How does a protein grip a surface that is greasy in the middle and charged at the edges? Our site, on a bacterial UPF0033 domain-containing protein, sets a loop and neighbouring helices rich in hydrophobic side chains beside a run of lysines. A binder has to cover the one while accommodating the other.

Here is the target: MVNLIVDAKGLACPLPIVKAKKGIDSLEAGQIMEVLTTDKGSMKDFQAWVHQTKHELIEAKEDQGVFTFTVKKRS

And here is our starting nanobody: EVQLVESGGGLVQPGGSLRLSCAASGGSLSNDFVGWFRQAPGKEREFVAAILDSAGFIAYADSVKGRFTISADNSKNTAYLQMNSLKPEDTAVYYCAKFGDFREADWGQGTLVTVSS

The two are predicted to dock like this:
Amino acid sequence: MVNLIVDAKGLACPLPIVKAKKGIDSLEAGQIMEVLTTDKGSMKDFQAWVHQTKHELIEAKEDQGVFTFTVKKRS
Amino acid sequence: EVQLVESGGGLVQPGGSLRLSCAASGGSLSNDFVGWFRQAPGKEREFVAAILDSAGFIAYADSVKGRFTISADNSKNTAYLQMNSLKPEDTAVYYCAKFGDFREADWGQGTLVTVSS
């Protein structure tokens, strides 16, 4: 179940992560955020960011230049 | 409101090194993204590096990976950009920025870096 969708399509690095951080800071532990991006560096950036913050990356996918990241906020 | 002051720019030969500083006052850098950007004459401002020190997150533009290192010193409320193996294409005014929101940033005045023989 997705609690928040963050649309960061069209934003260049580092803005997708900046927007995602604000989004996830509004969530409670265990809640889920989905982030949409088009920046080519997003796959590496989001994997690194989620790892460093100890959130959980449930899914990361790309379809036709749109990246979708499903992130669960750490408890 | 946060005040950001960049320093450390100058003239350097290709292959040389410079260290830029971004000193902050009126707020802490550790809870927000801090980034370095650059703008060469006639070009748009471009991303160089960003750090979220509280999370240990760092990102670089592909053009500077392996040559530039961003860091932060919380005791001095200062972010740094170590620039090694400088090339003429690195010539630009370098700006520090702090992001509270993707649409809201505090920017410094810039420091000029010139890489030329």

Numbering is sequential along each chain, with no antibody scheme. All structures and outcomes here are computed, and none comes from an assay.

At the start, the binder's framework residues F37 and F47, with A50, rest on target P14. Binder F33, F57 and F99 cover the hydrophobic helix faces, while N31, L52, D101 and F102 reach the target's lysines. Every mutation is in the binder.

## Candidate 1: A55V, D101E

Swapped into the starting design, A55V and D101E leave predicted binding about the same. In CDR2, A55 only grazes target Q52 and T53, and the larger valine packs against T53. In CDR3, the longer glutamate trades aspartate's packing and salt bridge with target K22 for a backbone hydrogen bond. Binder F99 gains target P14, while F102 loses target L11 and K19. Gains and losses may cancel, and we keep the starting design.

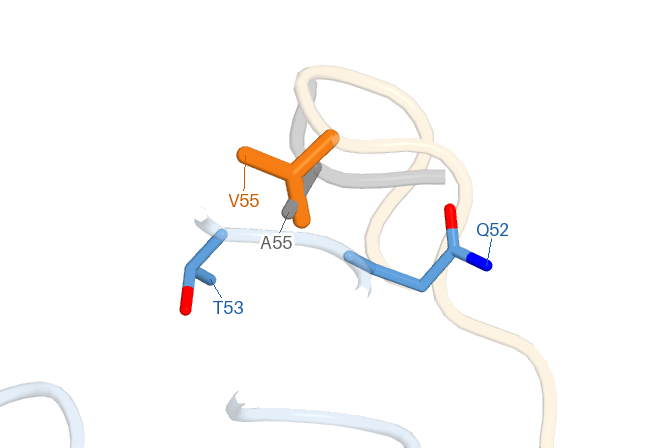
A55V beside target Q52 and T53, with the old side chain gray, the new one orange and target residues blue. In every panel, a dashed line is a polar contact in that particular model; a bond that most other predictions lack is treated as absent in the text.

## Candidate 2: A50V, F57R

Let's talk about A50V and F57R, both in CDR2. They badly hurt predicted binding. A50 sits against target P14, and F57 spans target I17, D45, A48 and W49. No reliable pose emerges, so we can only infer that valine crowds the proline, or that charged arginine replaces the ring poorly.

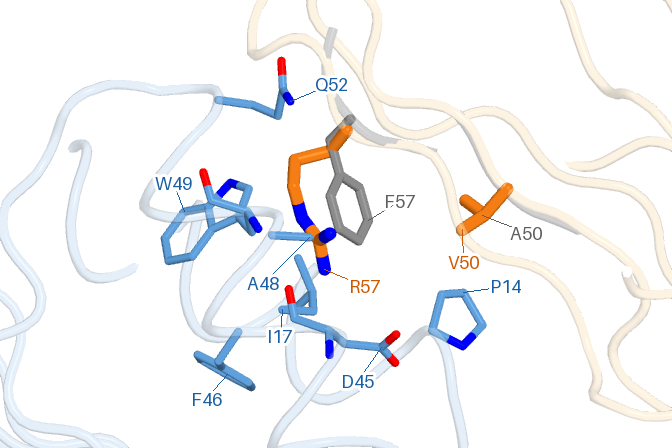
F57R and A50V, laid onto the earlier pose, near target P14, I17 and W49.

## Candidate 3: L52D, F57M, D101F

When L52D, F57M and D101F go into the best design so far, predicted binding declines sharply, and the pose becomes uncertain. Aspartate might seem a natural partner for target K21, but L52 packs against that residue, and much of a lysine is hydrocarbon. We also give up the F57 ring and the salt bridge to target K22. Any of these could matter.

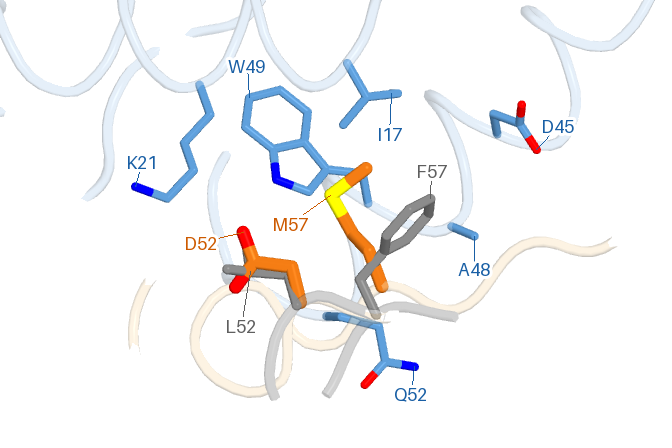
F57M and L52D on the earlier pose, with target I17, K21 and W49.

## Candidate 4: N31L, A50S, L52D

With N31L, A50S and L52D introduced, predicted binding is greatly weakened, with no dependable pose. N31, in CDR1, has a backbone hydrogen bond to target K21, which leucine could in principle keep. The other mutations put polar groups against target P14 and K21, where nonpolar side chains fit before, plausibly at a cost in desolvation.

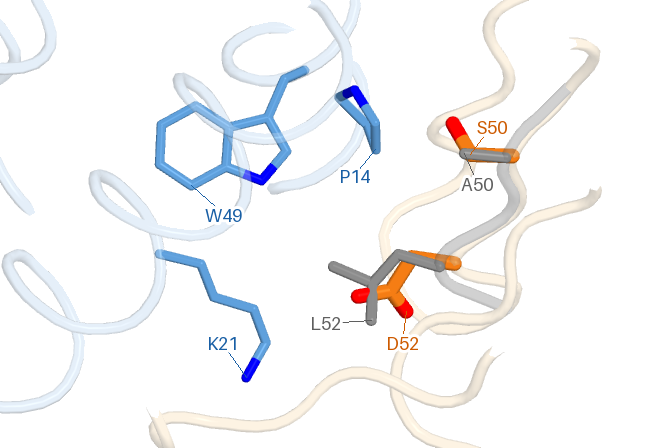
L52D and A50S overlaid on the earlier pose, beside target P14 and K21.

## Candidate 5: F33Y, F102V

Swapped in together, F33Y and F102V impair predicted binding. F33, in CDR1, lies on target I17, V18 and K21, where tyrosine's hydroxyl may lack room or a partner. Valine shortens the side chain reaching target L11 and K19. The model cannot place this complex confidently, so both explanations are tentative.

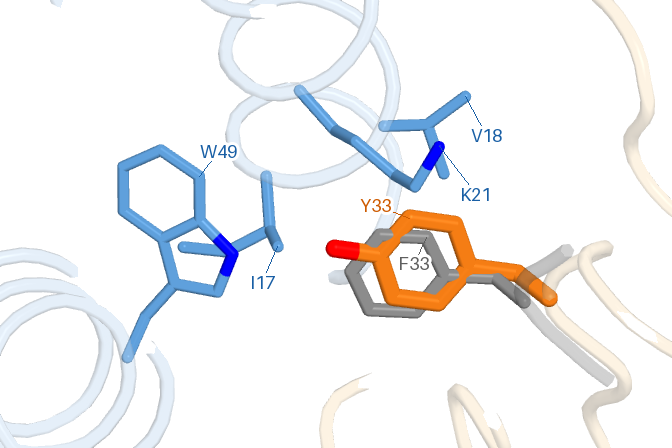
F33Y among target I17, V18 and K21.

## Candidate 6: F33P, L52R, F102W

Now consider F33P, L52R and F102W. They hurt predicted binding severely and leave no trustworthy pose. Proline constrains the backbone and removes the ring from target I17 and V18. Arginine brings positive charge toward target K21, and tryptophan adds bulk by target L11 and K19. Each is a plausible liability.

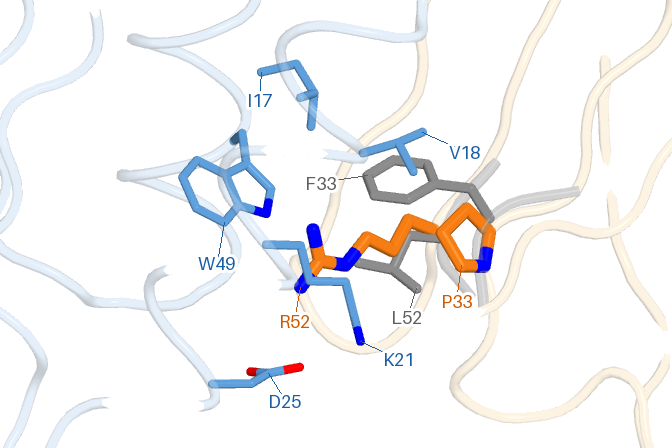
F33P and L52R, superposed on the earlier pose, with target I17, V18 and K21.

## Candidate 7: N31V, F57G

When we introduce N31V and F57G, predicted binding falls steeply. Valine puts a branched, nonpolar group beside target K21. Glycine removes the whole side chain that covers target I17 through to W49, which looks the likelier cause, though we have no firm pose to check.

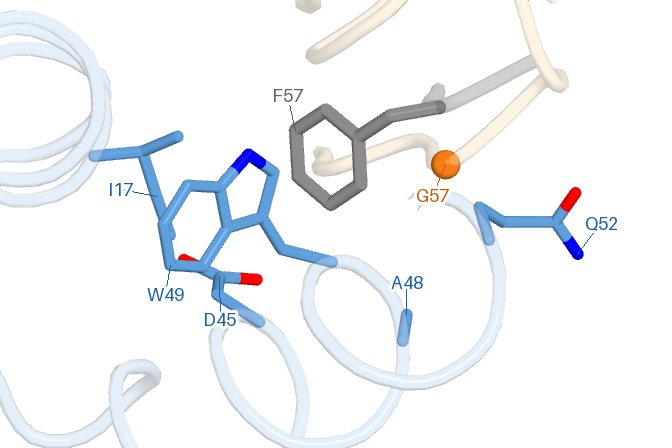
F57G facing target I17, D45, A48 and W49.

## Candidate 8: A55G, F57L, F99S

With A55G, F57L and F99S, predicted binding is much weakened and the pose unresolved. All these side chains shrink. Glycine gives up a light touch on target Q52 and T53, leucine lacks a flat face for target W49, and serine can hardly cover target L15 and V18 as F99 does. Too much hydrophobic contact is probably lost.

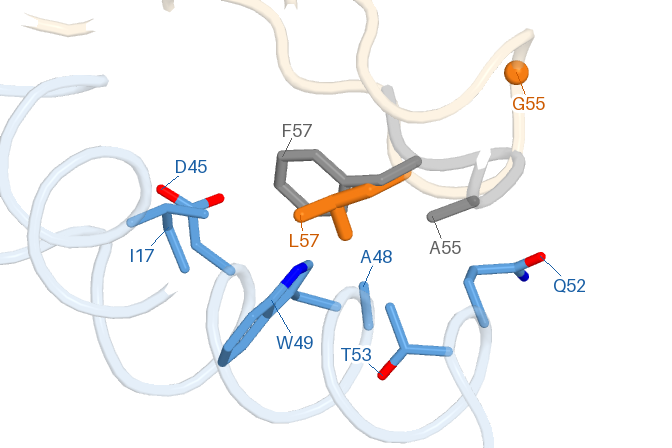
F57L and A55G placed on the earlier pose, near target W49, Q52 and T53.

## Candidate 9: F99Y, D101I

Swapped into CDR3, F99Y and D101I strongly impair predicted binding. Tyrosine brings a hydroxyl toward nonpolar target L15 and V18, and isoleucine cannot form a salt bridge with target K22. Without a credible pose, we cannot tell which mismatch matters more.

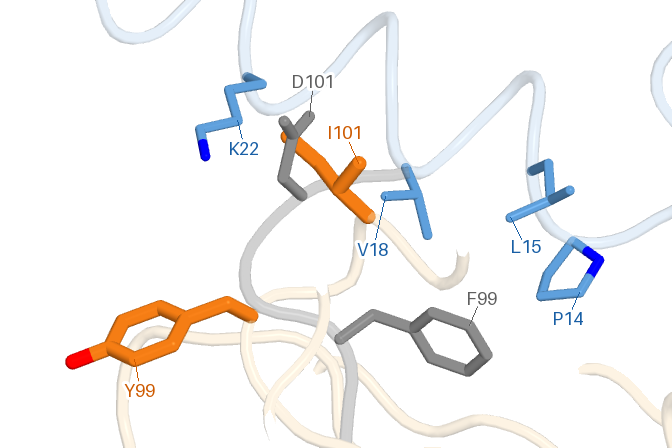
F99Y and D101I with target L15, V18 and K22.

## Candidate 10: F33Y, D101E, F102L

Let's talk about F33Y, D101E and F102L. They do great harm to predicted binding, and the pose is uncertain. These look conservative, yet they again put a hydroxyl by target I17 and V18, lengthen the partner of target K22, and remove the ring by target L11 and K19. Both candidates carrying F33Y fare poorly, though neither isolates it.

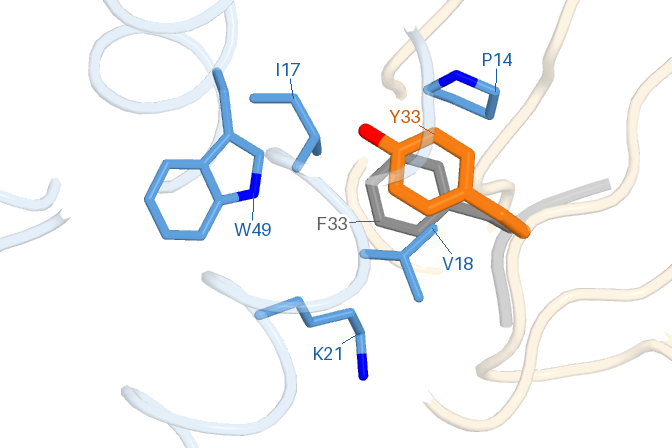
F33Y against target I17, V18 and K21.

## Candidate 11: A50W, L52I

When A50W and L52I are introduced, predicted binding declines, again without a reliable pose. Tryptophan is probably too large for the space that alanine occupies against target P14. Isoleucine stays hydrophobic but branches nearer the backbone, which may alter the fit on target K21.

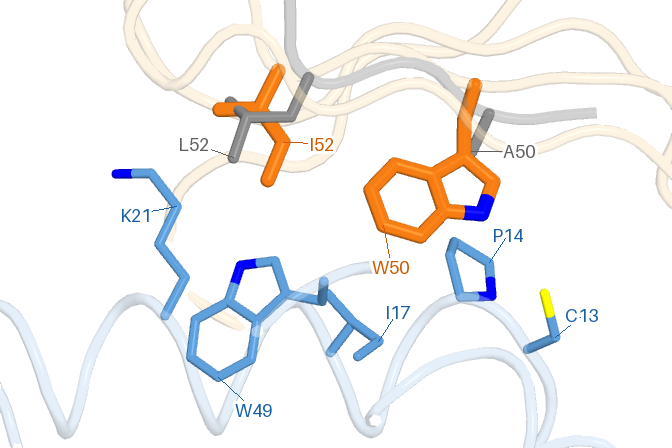
A50W and L52I near target P14 and K21.

## Candidate 12: F57V, D101Y

Introduce F57V and D101Y, and predicted binding is drastically weakened. The pose is unsettled, but valine seems too short to span target I17 and W49, and tyrosine removes the charge facing target K22. We are still working from the starting design.

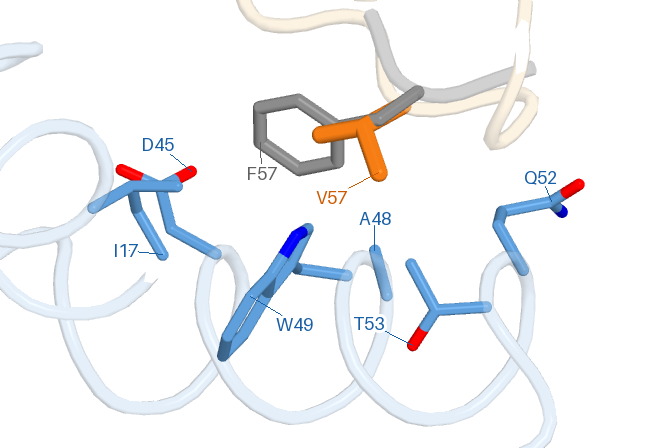
F57V, set onto the earlier pose, with target I17, A48 and W49.

## Candidate 13: F33I, A55V

Swapped into the best design so far, F33I and A55V boost predicted binding. Isoleucine keeps target I17 and V18, lets go of K21 and picks up P14, which binder F99 now also contacts. V55 packs on target Q52 and T53, which alanine only brushes. A compact, branched side chain at 33 may let the binder close around the proline, although valine could share the credit. We carry both forward.

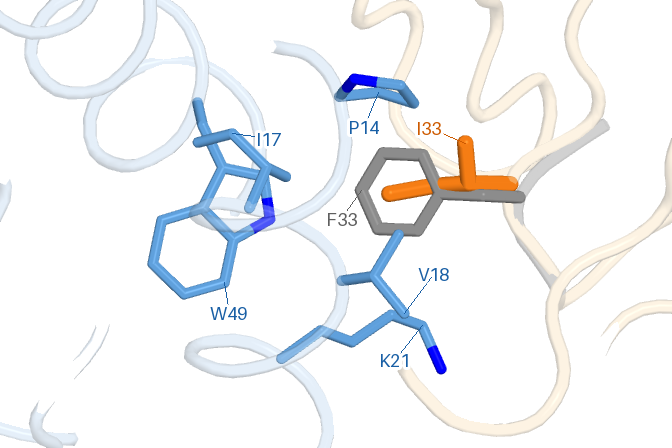
F33I with target P14, I17, V18 and K21.

## Candidate 14: S30Y, N31D

Next come S30Y and N31D in CDR1. They help predicted binding. Aspartate keeps the backbone hydrogen bond to target K21 and adds a salt bridge, giving the lysine a counter-charge while binder L52 stays in place. That is the likelier explanation, since position 30 makes no lasting contact as serine or tyrosine. Both mutations stay.

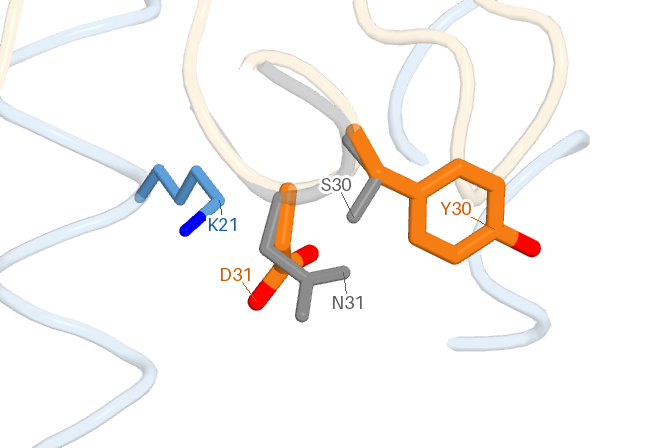
N31D and S30Y, with target K21.

## Candidate 15: S28T, F102D

When S28T and F102D enter the best design so far, predicted binding declines. Position 28 has no stable contact either way. D102 leaves target L11 and K19 and only skims V18 and K22. The salt bridges from binder D31 and D101 disappear, as does A50's contact with target P14, though D101 gains a backbone hydrogen bond to K22. This suggests the whole interface shifts, and we keep neither mutation.

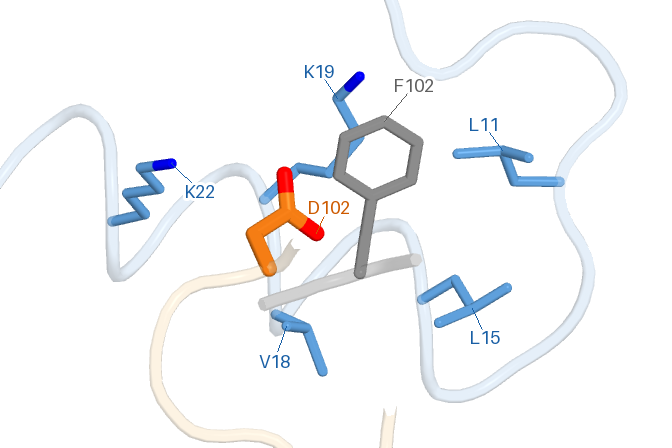
F102D among target L11, V18, K19 and K22.

## Candidate 16: L52M, V55F, G56F

With L52M, V55F and G56F in CDR2, predicted binding is heavily weakened and no convincing pose remains. Methionine is a more flexible partner for target K21. Adjacent phenylalanines may overcrowd the edge at target Q52 and T53, and losing glycine may strain the loop.

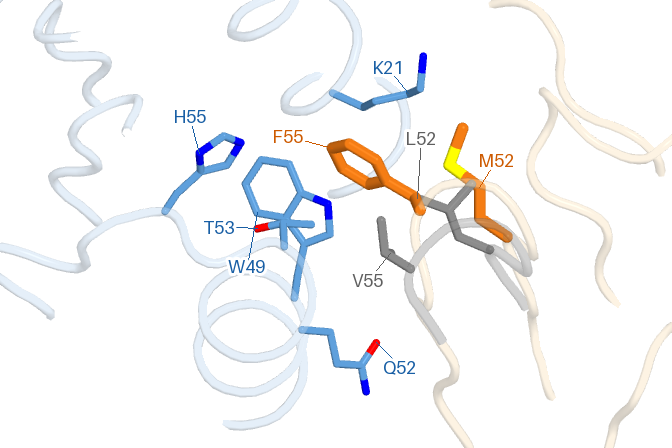
V55F and L52M near target K21, Q52 and T53.

## Candidate 17: D53T, G100N, F102D

Swapped in together, D53T, G100N and F102D boost predicted binding. This time D102 holds the packing on target L11 and K19, so the ring is dispensable here, and the effect of F102D seems to depend on context. Position 53 still makes no steady contact, and position 100 still just grazes target K22. Binder F57 gains target Q52, while V55 loses T53. These contacts do not really explain the gain. We carry all three forward.

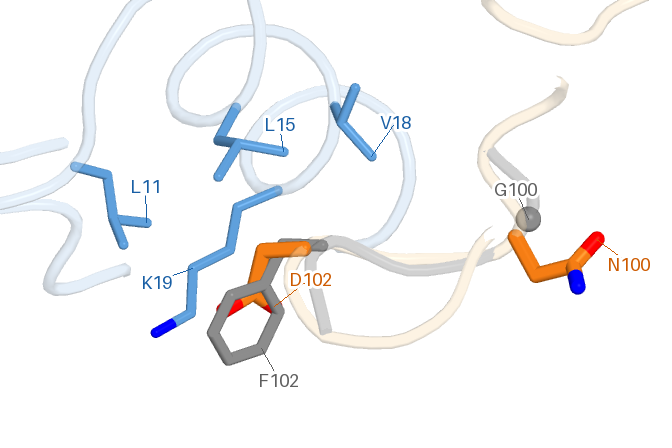
F102D and G100N with target L11, V18 and K19.

## Candidate 18: I33F, D101E

Let's talk about I33F and D101E. They hurt predicted binding badly. In the best design so far, I33 touches target P14 and V18; phenylalanine returns to I17, V18 and K21 and loses the proline. Glutamate packs on target K22 without the salt bridge. Binder V55 and D102 lose their packing, despite a new backbone hydrogen bond from F57 to target Q52. This fits a preference for isoleucine and aspartate, without separating them, and we keep neither mutation.

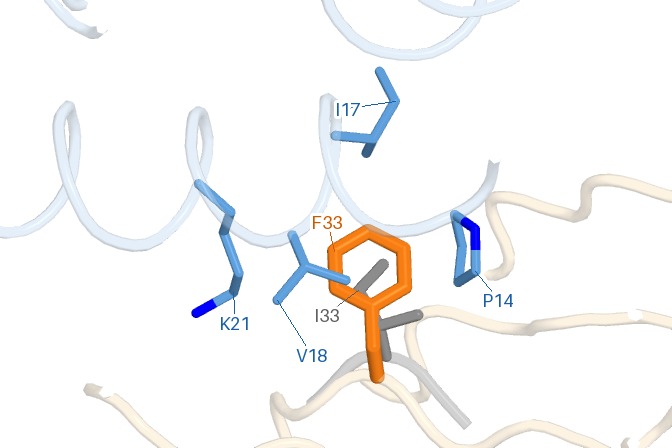
I33F beside target P14, I17, V18 and K21.

## Candidate 19: D31I, A59F

When D31I and A59F are introduced, predicted binding drops sharply. Isoleucine keeps the backbone hydrogen bond to target K21 and removes a like charge near target D25, but forfeits the salt bridge. In CDR2, A59 barely reaches target C13 and D45, whereas phenylalanine packs on C13 and P14. Binder I33 shifts from P14 to I17 and K21, V55 loses target Q52, and D101 loses its salt bridge. The new ring may be wedging the partners out of register.

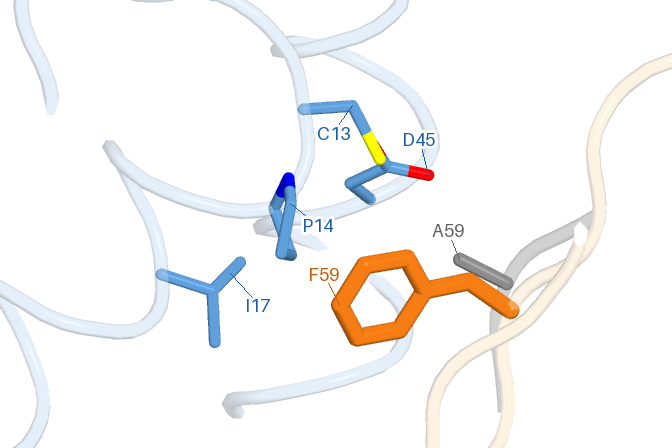
A59F with target C13, P14 and D45.

## What this target wants

The best design overall is candidate 17, carrying S30Y, N31D, F33I, D53T, A55V, G100N and F102D. It is predicted to bind far better than the start, with a confidently modelled interface.

Its sequence is: EVQLVESGGGLVQPGGSLRLSCAASGGSLYDDIVGWFRQAPGKEREFVAAILTSVGFIAYADSVKGRFTISADNSKNTAYLQMNSLKPEDTAVYYCAKFNDDREADWGQGTLVTVSS

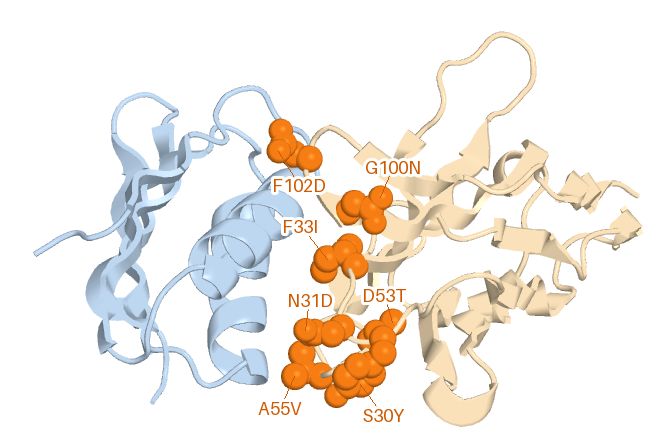
The final complex, with the target pale blue, the binder pale orange and side chains that differ from the start as orange spheres.

The predictions favor a snug hydrophobic enclosure for target P14, built from binder I33, F37, F47, a small A50 and F99, which also covers target L15 and V18. They favor phenylalanine at 57, across target I17 and W49, since every candidate replacing it fares far worse. At the edge, a modest valine at 55 suits target Q52.

For the target's lysines, they favor aspartate at 31 and leucine at 52 against K21, and aspartate at 101 against K22. Position 102 can reach L11 and K19 as either phenylalanine or aspartate.

They disfavor extra bulk at 50, 56 and 59, hydroxyls on the rings at 33 and 99, charge at 52, and loss of the salt bridges. Because mutations always arrive in groups, each preference is an inference, but together they point to close nonpolar packing in the middle and short acidic side chains at the rim.